# Design review: a minibinder for bacterial ribosomal protein uL13

The target is uL13, a protein of the bacterial large ribosomal subunit. Its site combines helical surfaces around G26, L92 and M108, a strand face carrying Y74, Y76 and V87, and loops that include T24 and L64 to K67.

Target sequence: MKSYMAKPNEVERKWYVVDAEGKTLGRLSSEIATILRGKNKPEFTPHVDTGDFVIVVNAEKVALTGKKLDQSFYTYHTGHPGGLRQVSFRRLLAEKPESLVYNAVKGMLPKTRLGRQMLTKLKVYAGPNHKHEAQQPEALELL

Starting binder sequence: PEEPVEFFRKADEEEEYSQLLLQILALILAGDKEAMYAAMREKGLSDAQMEHFGEMFESINNQ

Modelled complex:
């Protein structure tokens, strides 16, 4: 039985499309990070980027937690008299859905040069369409 | 690091962590860095967990 060790020129990389609608941010980002790191593959080697490409669509429809999005209000007082504020997670999703998903995944990758390489394989789109048809990406269903 | 992943796992399973996640992200949107870190410290989040959200804060608010 031979020990297996991945070599950079032997790594076959796939392209996946993941639909963010109905997935929680934490679950989505952790599963994406696993794919980007290549830990789900038998040829995984800590010092070689063995990961696949991941395209995320519908980032604007990601769930924050297992709760409904319309229950995601947070109310707080500023330090000023009469300073009641209500902050909506829905506003963040309307304005910066790609940044939300991108940064959630970024925080789950190594903070090294290799981790930055893994992150370049992540493509995030707010709506249902992407621009990677030529790569013939496979739909990937996450839990 | 595993610690950010652990926080999100708890947020999916425990009401207290779910509410904290909502609070953190709302404070990021509001741009209130001091309140965000205070909430995390009060809950006793690890340095790695706080660094994760601090980086998210800077990325979202410093364009």
């Amino acid at each position: 039985m031979k020990s297996y060790m991945a070599k950079p020129n032997e790594v076959e990389r796939k392209w996946y499309v993941v639909d963010a609608e109905g997935k929680t941010l934490g679950r989505l980002s952790s599963e994406i990070a696993t794919i980007l790191r290549g830990k789900n593959k038998p040829e995984f080697t800590p010092h070689v980027d063995t990961g696949d490409f991941v395209i995320v669509v519908n980032a604007e429809k990601v769930a924050l937690t297992g709760k409904k999005l319309d229950q995601s209000f947070y109310t707080y007082h500023t330090g000023h008299p009469g300073g009641l504020r209500q902050v909506s997670f829905r506003r963040l999703l309307a304005e910066k859905p790609e940044s939300l998903v991108y940064n959630a995944v970024k925080g789950m990758l190594p903070k090294t040069r290799l981790g930055r390489q893994m992150l370049t394989k992540l493509k995030v789109y707010a709506g249902p369409n992407h621009k990677h048809e030529a790569q013939q990406p496979e739909a990937l269903e996450l839990l | 690091p595993e610690e950010p992943v652990e926080f999100f796992r708890k947020a999916d399973e425990e009401e207290e962590y779910s509410q904290l996640l909502l609070q953190i992200l709302a404070l990021i949107l509001a741009g209130d860095k001091e309140a965000m870190y205070a909430a995390m410290r009060e809950k006793g989040l690890s340095d790695a967990q706080m660094e994760h959200f601090g980086e998210m804060f800077e990325s979202i608010n410093n364009q």

The binder is a helical protein of 63 residues. Its helix 1 lies against target T24, G26 and M108, helix 2 runs from target L64 across the strand face, and helix 4 meets the stretch from target K96 to K111. All structures here are computer models, and the outcomes are predicted from them rather than measured. Each trial mutates the binder and is compared with the current lead, the best design up to that point.

## The interface across helices 1, 2 and 4

Trial 1 combines E2L and A11E in helix 1 with I60F in helix 4, and predicted affinity decreases. In the starting design, binder E2 and A11 only graze the target, while I60 rests against target K96 and shares a backbone hydrogen bond with it. The variant cannot be placed on the target with confidence, so there are no new contacts to explain the loss. The starting design remains the lead.

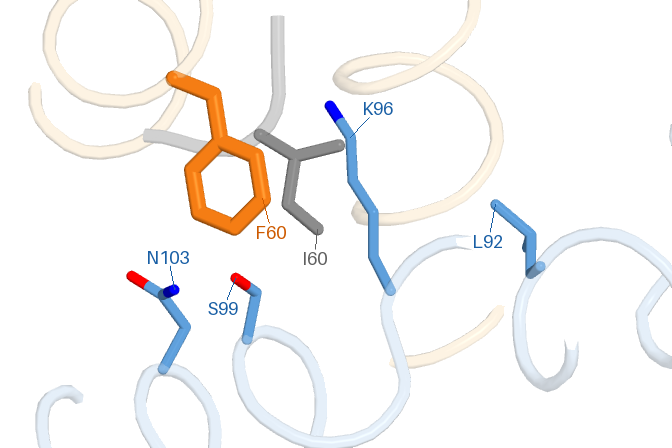
I60F near target L92, K96, S99 and N103, with the old side chain gray, the new one orange and target residues blue. In every panel, a dashed line is a polar contact in that particular model; a bond that most other predictions lack is treated as absent in the text.

Trial 2 makes P4L in helix 1 and L21F in helix 2, and predicted binding is stronger. Binder P4 hardly reaches target G107, whereas leucine settles against it. F21 keeps the contact with target L64 and extends to target L25. Both larger side chains plausibly bury more nonpolar surface, outweighing contacts lost with target S30 and A104, though their contributions cannot be separated. Both mutations are carried forward in the new lead.

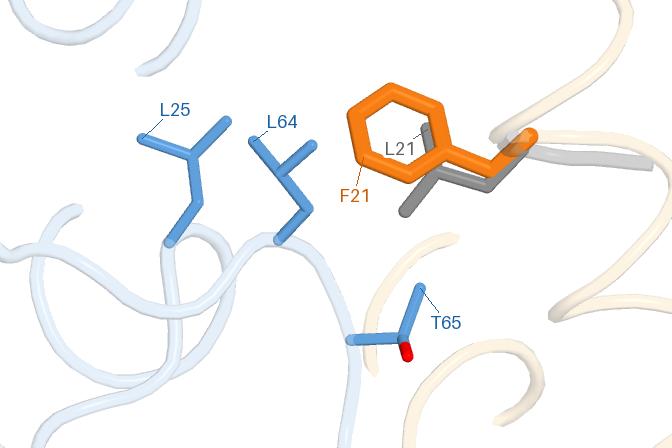
L21F beside target L25, L64 and T65.

Trial 3, with D12S, E55Q and I60L, is predicted to be strongly deleterious. Binder D12 hydrogen-bonds to target T24 and the backbone of G66, and the shorter serine keeps neither bond. In helix 4, uncharged Q55 gives up the salt bridge to target K111. L60 holds on to target K96 and adds L92 and S99. The lost polar links are the likelier cause, but none of the mutations is isolated here.

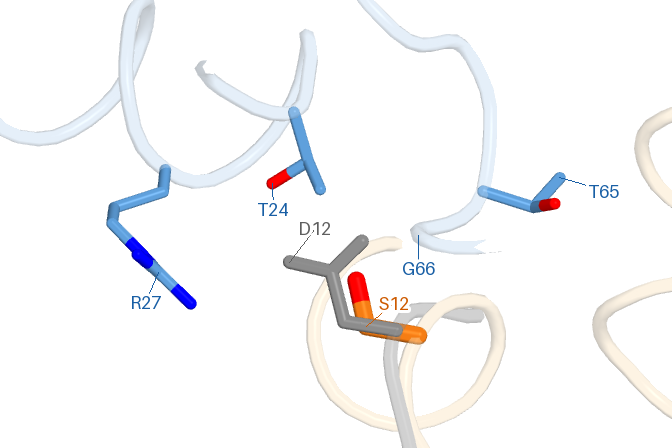
D12S among target T24, R27, T65 and G66.

Trial 4 introduces F8A, D12G and L22F, and predicted affinity falls sharply. In the lead, binder F8 covers target L25, G26 and M108, D12 supplies its hydrogen bonds, and L22 nestles among target L64, T65 and F89. No reliable binding arrangement emerges for the variant. Stripping side chains from helix 1 and enlarging a well-surrounded leucine could each contribute.

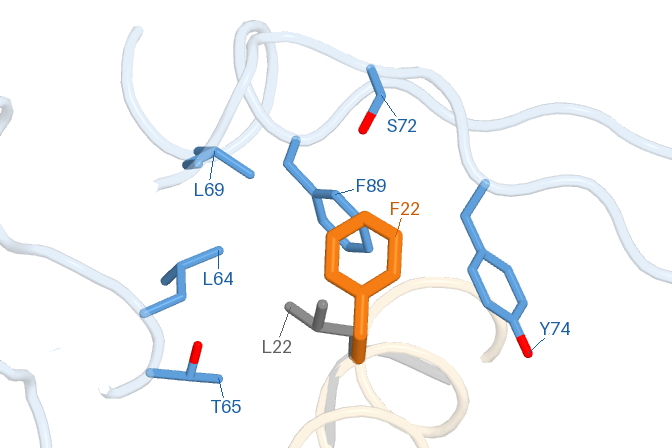
L22F near target L64, T65, L69 and F89, with the variant laid onto the earlier design's pose.

## Helix 2 along the strand face and the T65 loop

With E2N, A26M and D32L in trial 5, predicted binding is much weaker. Binder N2 gains a hydrogen bond to the backbone of target G107, and L32, in the loop after helix 2, stays as marginal as the aspartate. A26 sits against target Y74, V87 and F89, while methionine loses V87. Binder F8 and F21 also come away from target L25, which may mean that the longer side chain at 26 disturbs the fit.

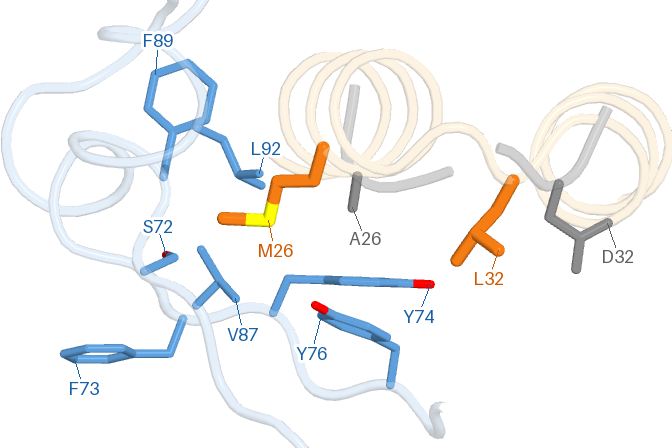
A26M and D32L near target Y74, Y76, V87 and F89.

Trial 6 places F21P and L27K in helix 2, and predicted affinity decreases greatly. The mutations replace the binder ring that contacts target L25 and L64 and the leucine that leans on target Y76. The model finds no convincing placement for the variant. Proline lacks the backbone NH needed within a helix and is a natural suspect, although the lysine may share responsibility.

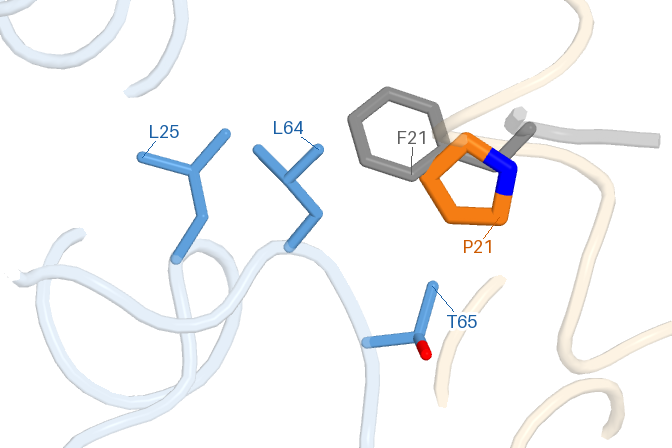
F21P near target L25, L64 and T65, with the variant laid onto the earlier design's pose.

Trial 7 brings together A11G, S18H and A26S, a set predicted to be highly deleterious. Binder position 11 stays peripheral, and H18 keeps the hydrogen bond to target T65 while adding one to S72. S26, however, loses alanine's close fit with target Y74, V87 and F89. Other helix 2 residues pick up target R85 and S88, and binder D12 leaves target T24. A hydroxyl may suit this nonpolar patch poorly, and glycine may also loosen helix 1.

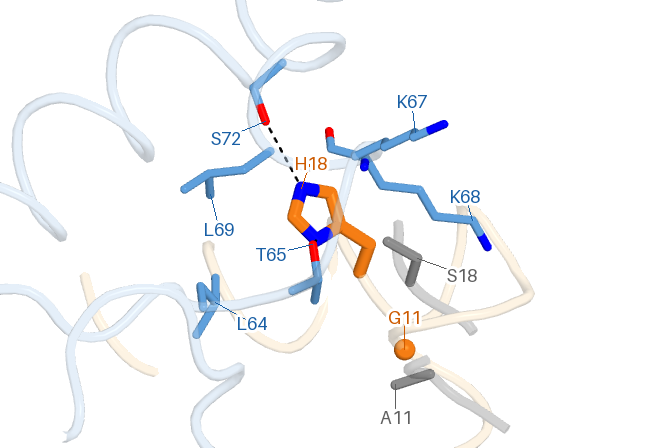
S18H and A11G near target T65, K67, K68 and S72.

## Helix 1 at target T24

Trial 8 tests D12E alone, and it is predicted to be neutral. Glutamate keeps the hydrogen bond to target T24 and reaches R27, but no longer bonds to the backbone of G66. Binder S18 also loses target T65. The gains and losses appear to balance, and the lead keeps D12.

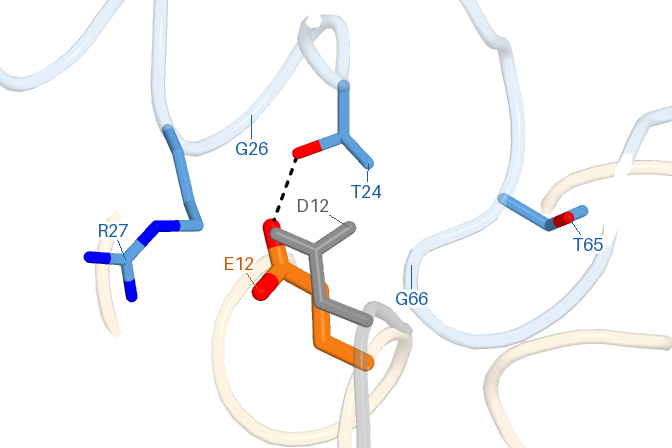
D12E beside target T24, R27 and G66.

In trial 9, D12Q makes predicted binding weaker. Binder Q12 also hydrogen-bonds to target T24 and loses G66, but it does not engage R27. The link from binder S18 to target T65 again disappears. Since glutamate is similar in size and is tolerated, the comparison suggests that negative charge matters beside target R27.

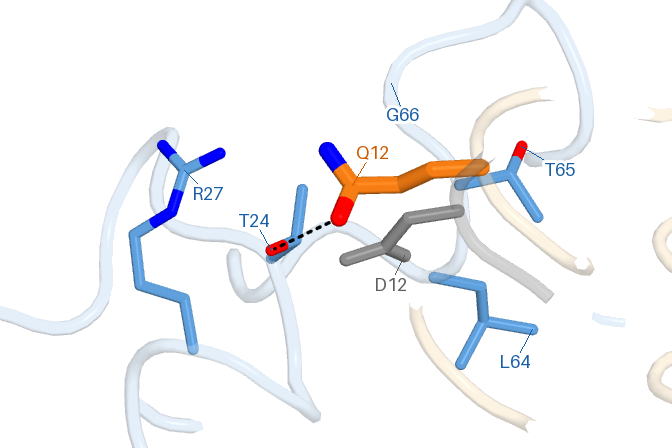
D12Q beside target T24, R27, T65 and G66.

## Helix 2 at target V87, F89 and L92

Trial 10 pairs S18A with A26M, and predicted affinity drops steeply. Binder A18 has no hydroxyl to bond with target T65, and M26 trades target F89 for L92. The binder shifts on the target, loosening contacts in helices 1 and 4. As in trial 5, methionine may be too large, though the missing hydrogen bond is another candidate.

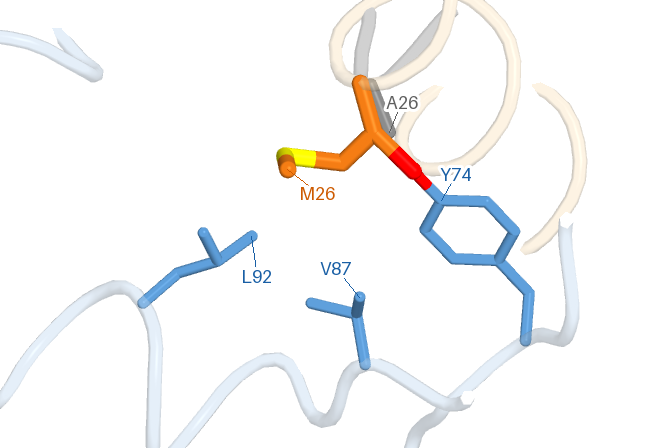
A26M near target Y74, V87 and L92, with the old binder laid onto the new pose.

L22T, the only mutation in trial 11, is predicted to be deleterious. Binder L22 fills the space among target L64, T65 and F89, whereas threonine merely brushes target L69 and Y74. A shorter, more polar side chain probably leaves this largely hydrophobic spot underfilled.

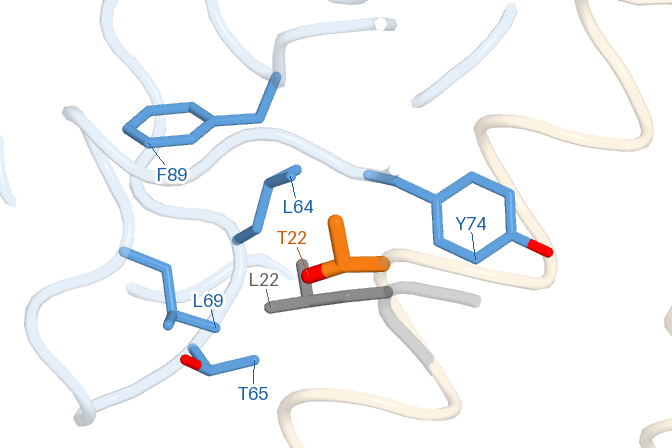
L22T among target L64, T65, L69, Y74 and F89.

Trial 12 combines A11Y and L29T, and predicted binding is far weaker. In the lead, binder A11 just skirts target T65 and G66, and L29 lies against target V87 and L92. The variant's position is too uncertain to read contacts from, leaving open whether the bulky tyrosine, the polar threonine or both are responsible.

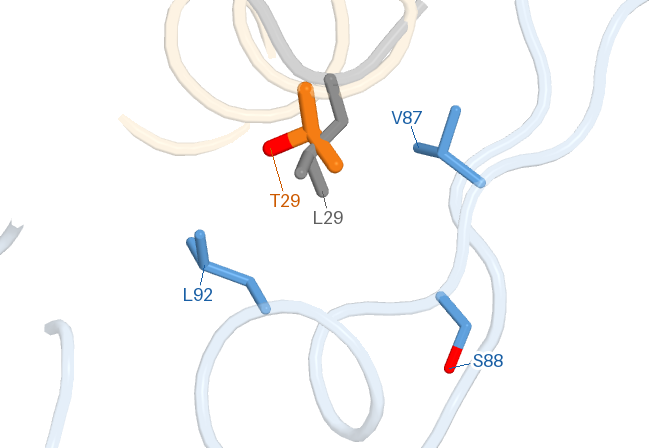
L29T near target V87, S88 and L92, with the variant laid onto the earlier design's pose.

Trial 13 makes L29A on its own, and predicted affinity increases. Binder A29 keeps target L92 and gives up V87. Elsewhere, binder D32 gains a hydrogen bond to target Y76 and I60 reaches target L92, while H52 eases off target G107. The smaller residue may let its neighbors seat better, and alanine favors a helix in a way that branched threonine does not. L29A joins the current lead.

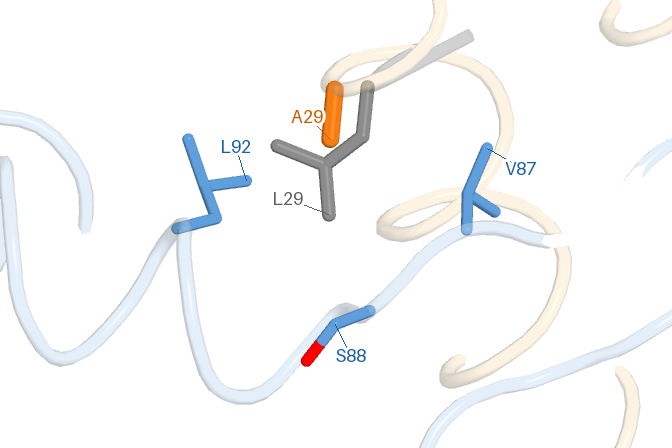
L29A beside target V87, S88 and L92.

## Helix 1 at target R27 and M108

Trial 14 applies D12E to this lead, and predicted affinity is essentially unchanged. Binder E12 keeps its bond to target T24 and exchanges the G66 contacts for a salt bridge with R27. Binder E15 pairs with target K67, but S18 loses its bond to target T65 and F21 leaves target L25. This again looks like an even trade, and the lead retains D12.

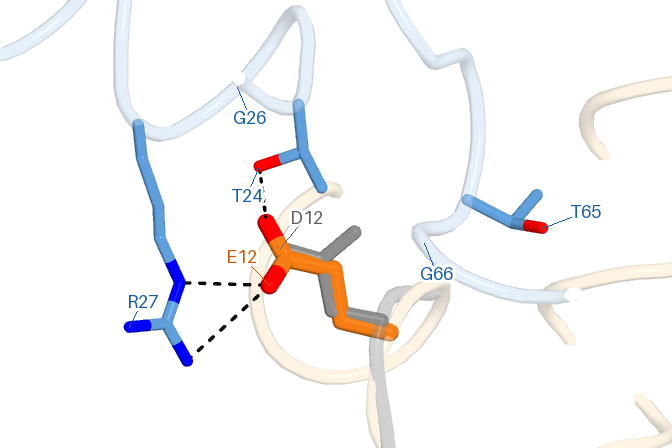
D12E near target T24, G26, R27 and G66.

After F8L and E13N in trial 15, predicted binding is weaker. Binder F8 spans target G26 and M108, while leucine reaches only G26. Binder E13 has just a glancing contact with target K67, and asparagine makes no lasting one. D12 also comes away from target G66. Losing the broad aromatic ring seems the likelier cause, although the mutations are not tested separately.

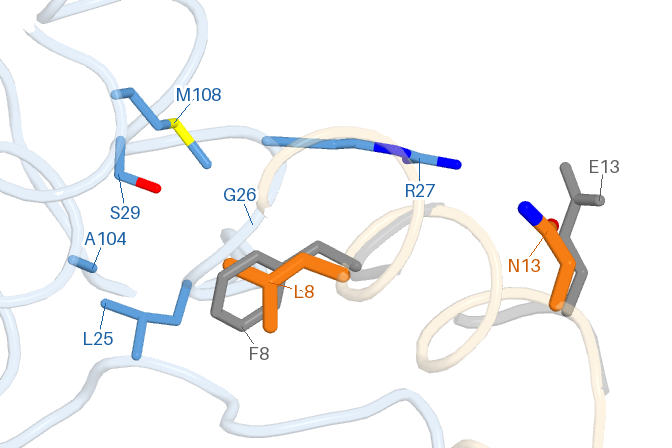
F8L and E13N, with target G26, R27, A104 and M108.

## The strand face and helices 1 and 4

Trial 16 consists of L4A, L27R and D32E, and predicted affinity decreases. Binder R27 still rests on target Y76, and E32 preserves both the hydrogen bond to Y76 and the salt bridge with target R85. The clearest local change is at binder position 4, where alanine falls short of leucine's packing on target G107 and M108. That may account for the loss, though the added charge at 27 could also matter.

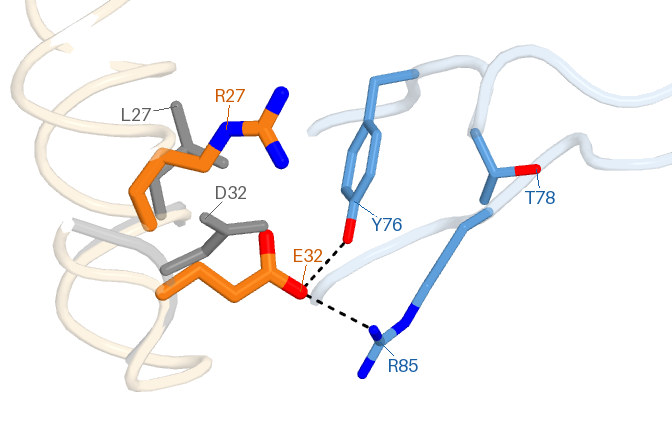
D32E and L27R near target Y76, T78 and R85.

Trial 17 tests A26I alone, and it is predicted to be severely deleterious. Isoleucine keeps target Y74 and V87 but swaps F89 for S88. Farther away, binder D12 loses target G66 and S18 loses its bond to target T65. The branched side chain probably pushes helix 2 out of place. Together with the methionine and serine variants, this suggests that position 26 needs to be both small and nonpolar.

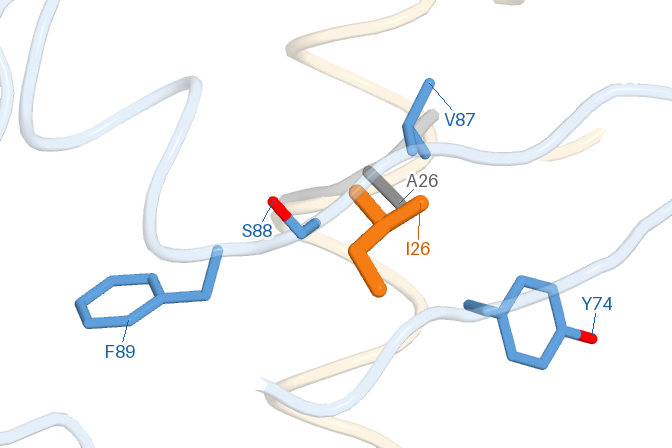
A26I against target Y74, V87, S88 and F89.

Trial 18 mutates helix 2 with L25H and L27I, and predicted binding weakens. Binder L25 bridges target L64 and L92, but histidine retains only L64. Binder I27 contacts target Y76 as leucine does. A polar ring between target leucines is a plausible cause, although an effect of isoleucine on the helix cannot be excluded.

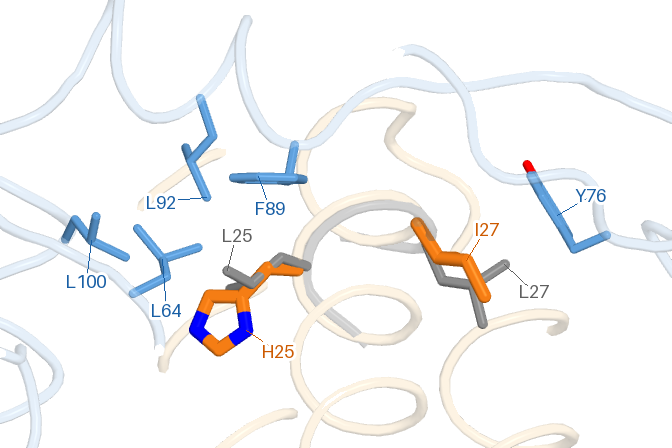
L25H and L27I near target L64, Y76, F89 and L92.

Trial 19 combines D12E with H52F and E55D in helix 4, and the set is predicted to be beneficial. Binder E12 again bonds to target T24 and pairs with R27. H52 only skims the target helix, whereas F52 lies against target A104 and G107, whose small size leaves room for a flat, nonpolar ring. D55 keeps the salt bridge to target K111, and binder M56 gains target L100. Because D12E alone is predicted to be neutral, the gain probably comes from helix 4, with F52 the likelier but unproven source. All three mutations are kept.

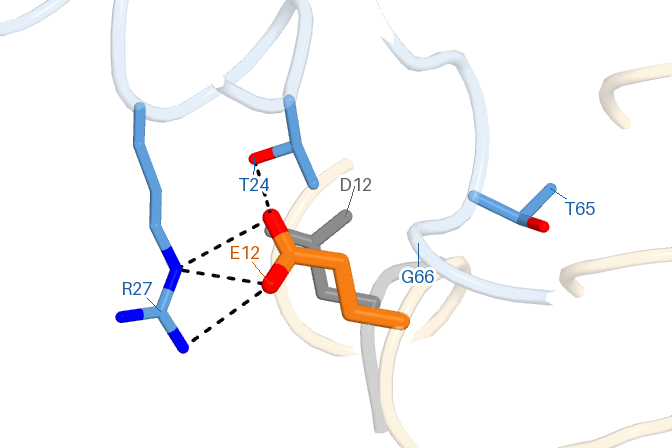
D12E near target T24, R27, T65 and G66.

## The resulting design and what the target favors

The best design overall is the trial 19 variant, which carries P4L, D12E, L21F, L29A, H52F and E55D. Its predicted binding is much stronger than that of the starting design, and its interface is modeled with confidence.

Final binder sequence: PEELVEFFRKAEEEEEYSQLFLQILALIAAGDKEAMYAAMREKGLSDAQMEFFGDMFESINNQ

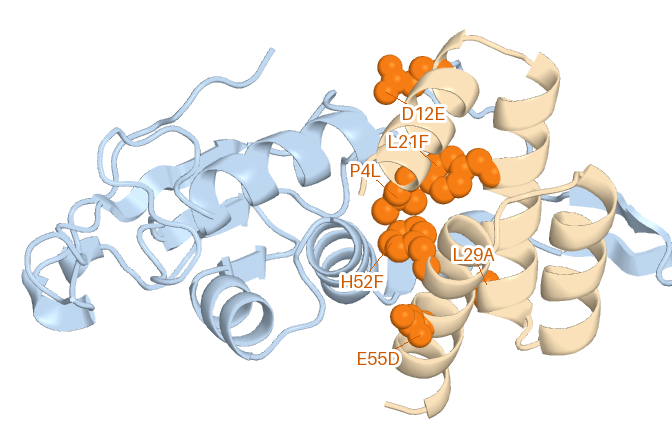
The whole final complex, with the target pale blue, the binder pale orange and side chains that differ from the start as orange spheres.

The predictions favor substantial nonpolar side chains over the target's small helical residues: binder L4 and F8 across target G26, G107 and M108, and F52 on target A104 and G107. They also favor a hydrophobic middle in helix 2, with binder F21, L22 and L25 around target L64, F89 and L92. Toward target V87 and L92 the preference turns to small residues, with alanine at binder positions 26 and 29. Single mutations support the choices at 22, 26 and 29, while the others rest on combined changes.

Around this core, the models favor an acid at binder position 12, either aspartate or glutamate, beside target T24 and R27. The best design also retains an acid at 55 facing target K111, and polar links from binder E15 and S18 to target K67, from D32 to target Y76 and from S59 to target N103.

The predictions argue most directly against enlarging binder A26, replacing L22 with a short polar residue and removing the charge at 12. With less certainty, they also discourage shrinking L4 or F8, placing polar side chains at 25 or 26, and putting proline within helix 2.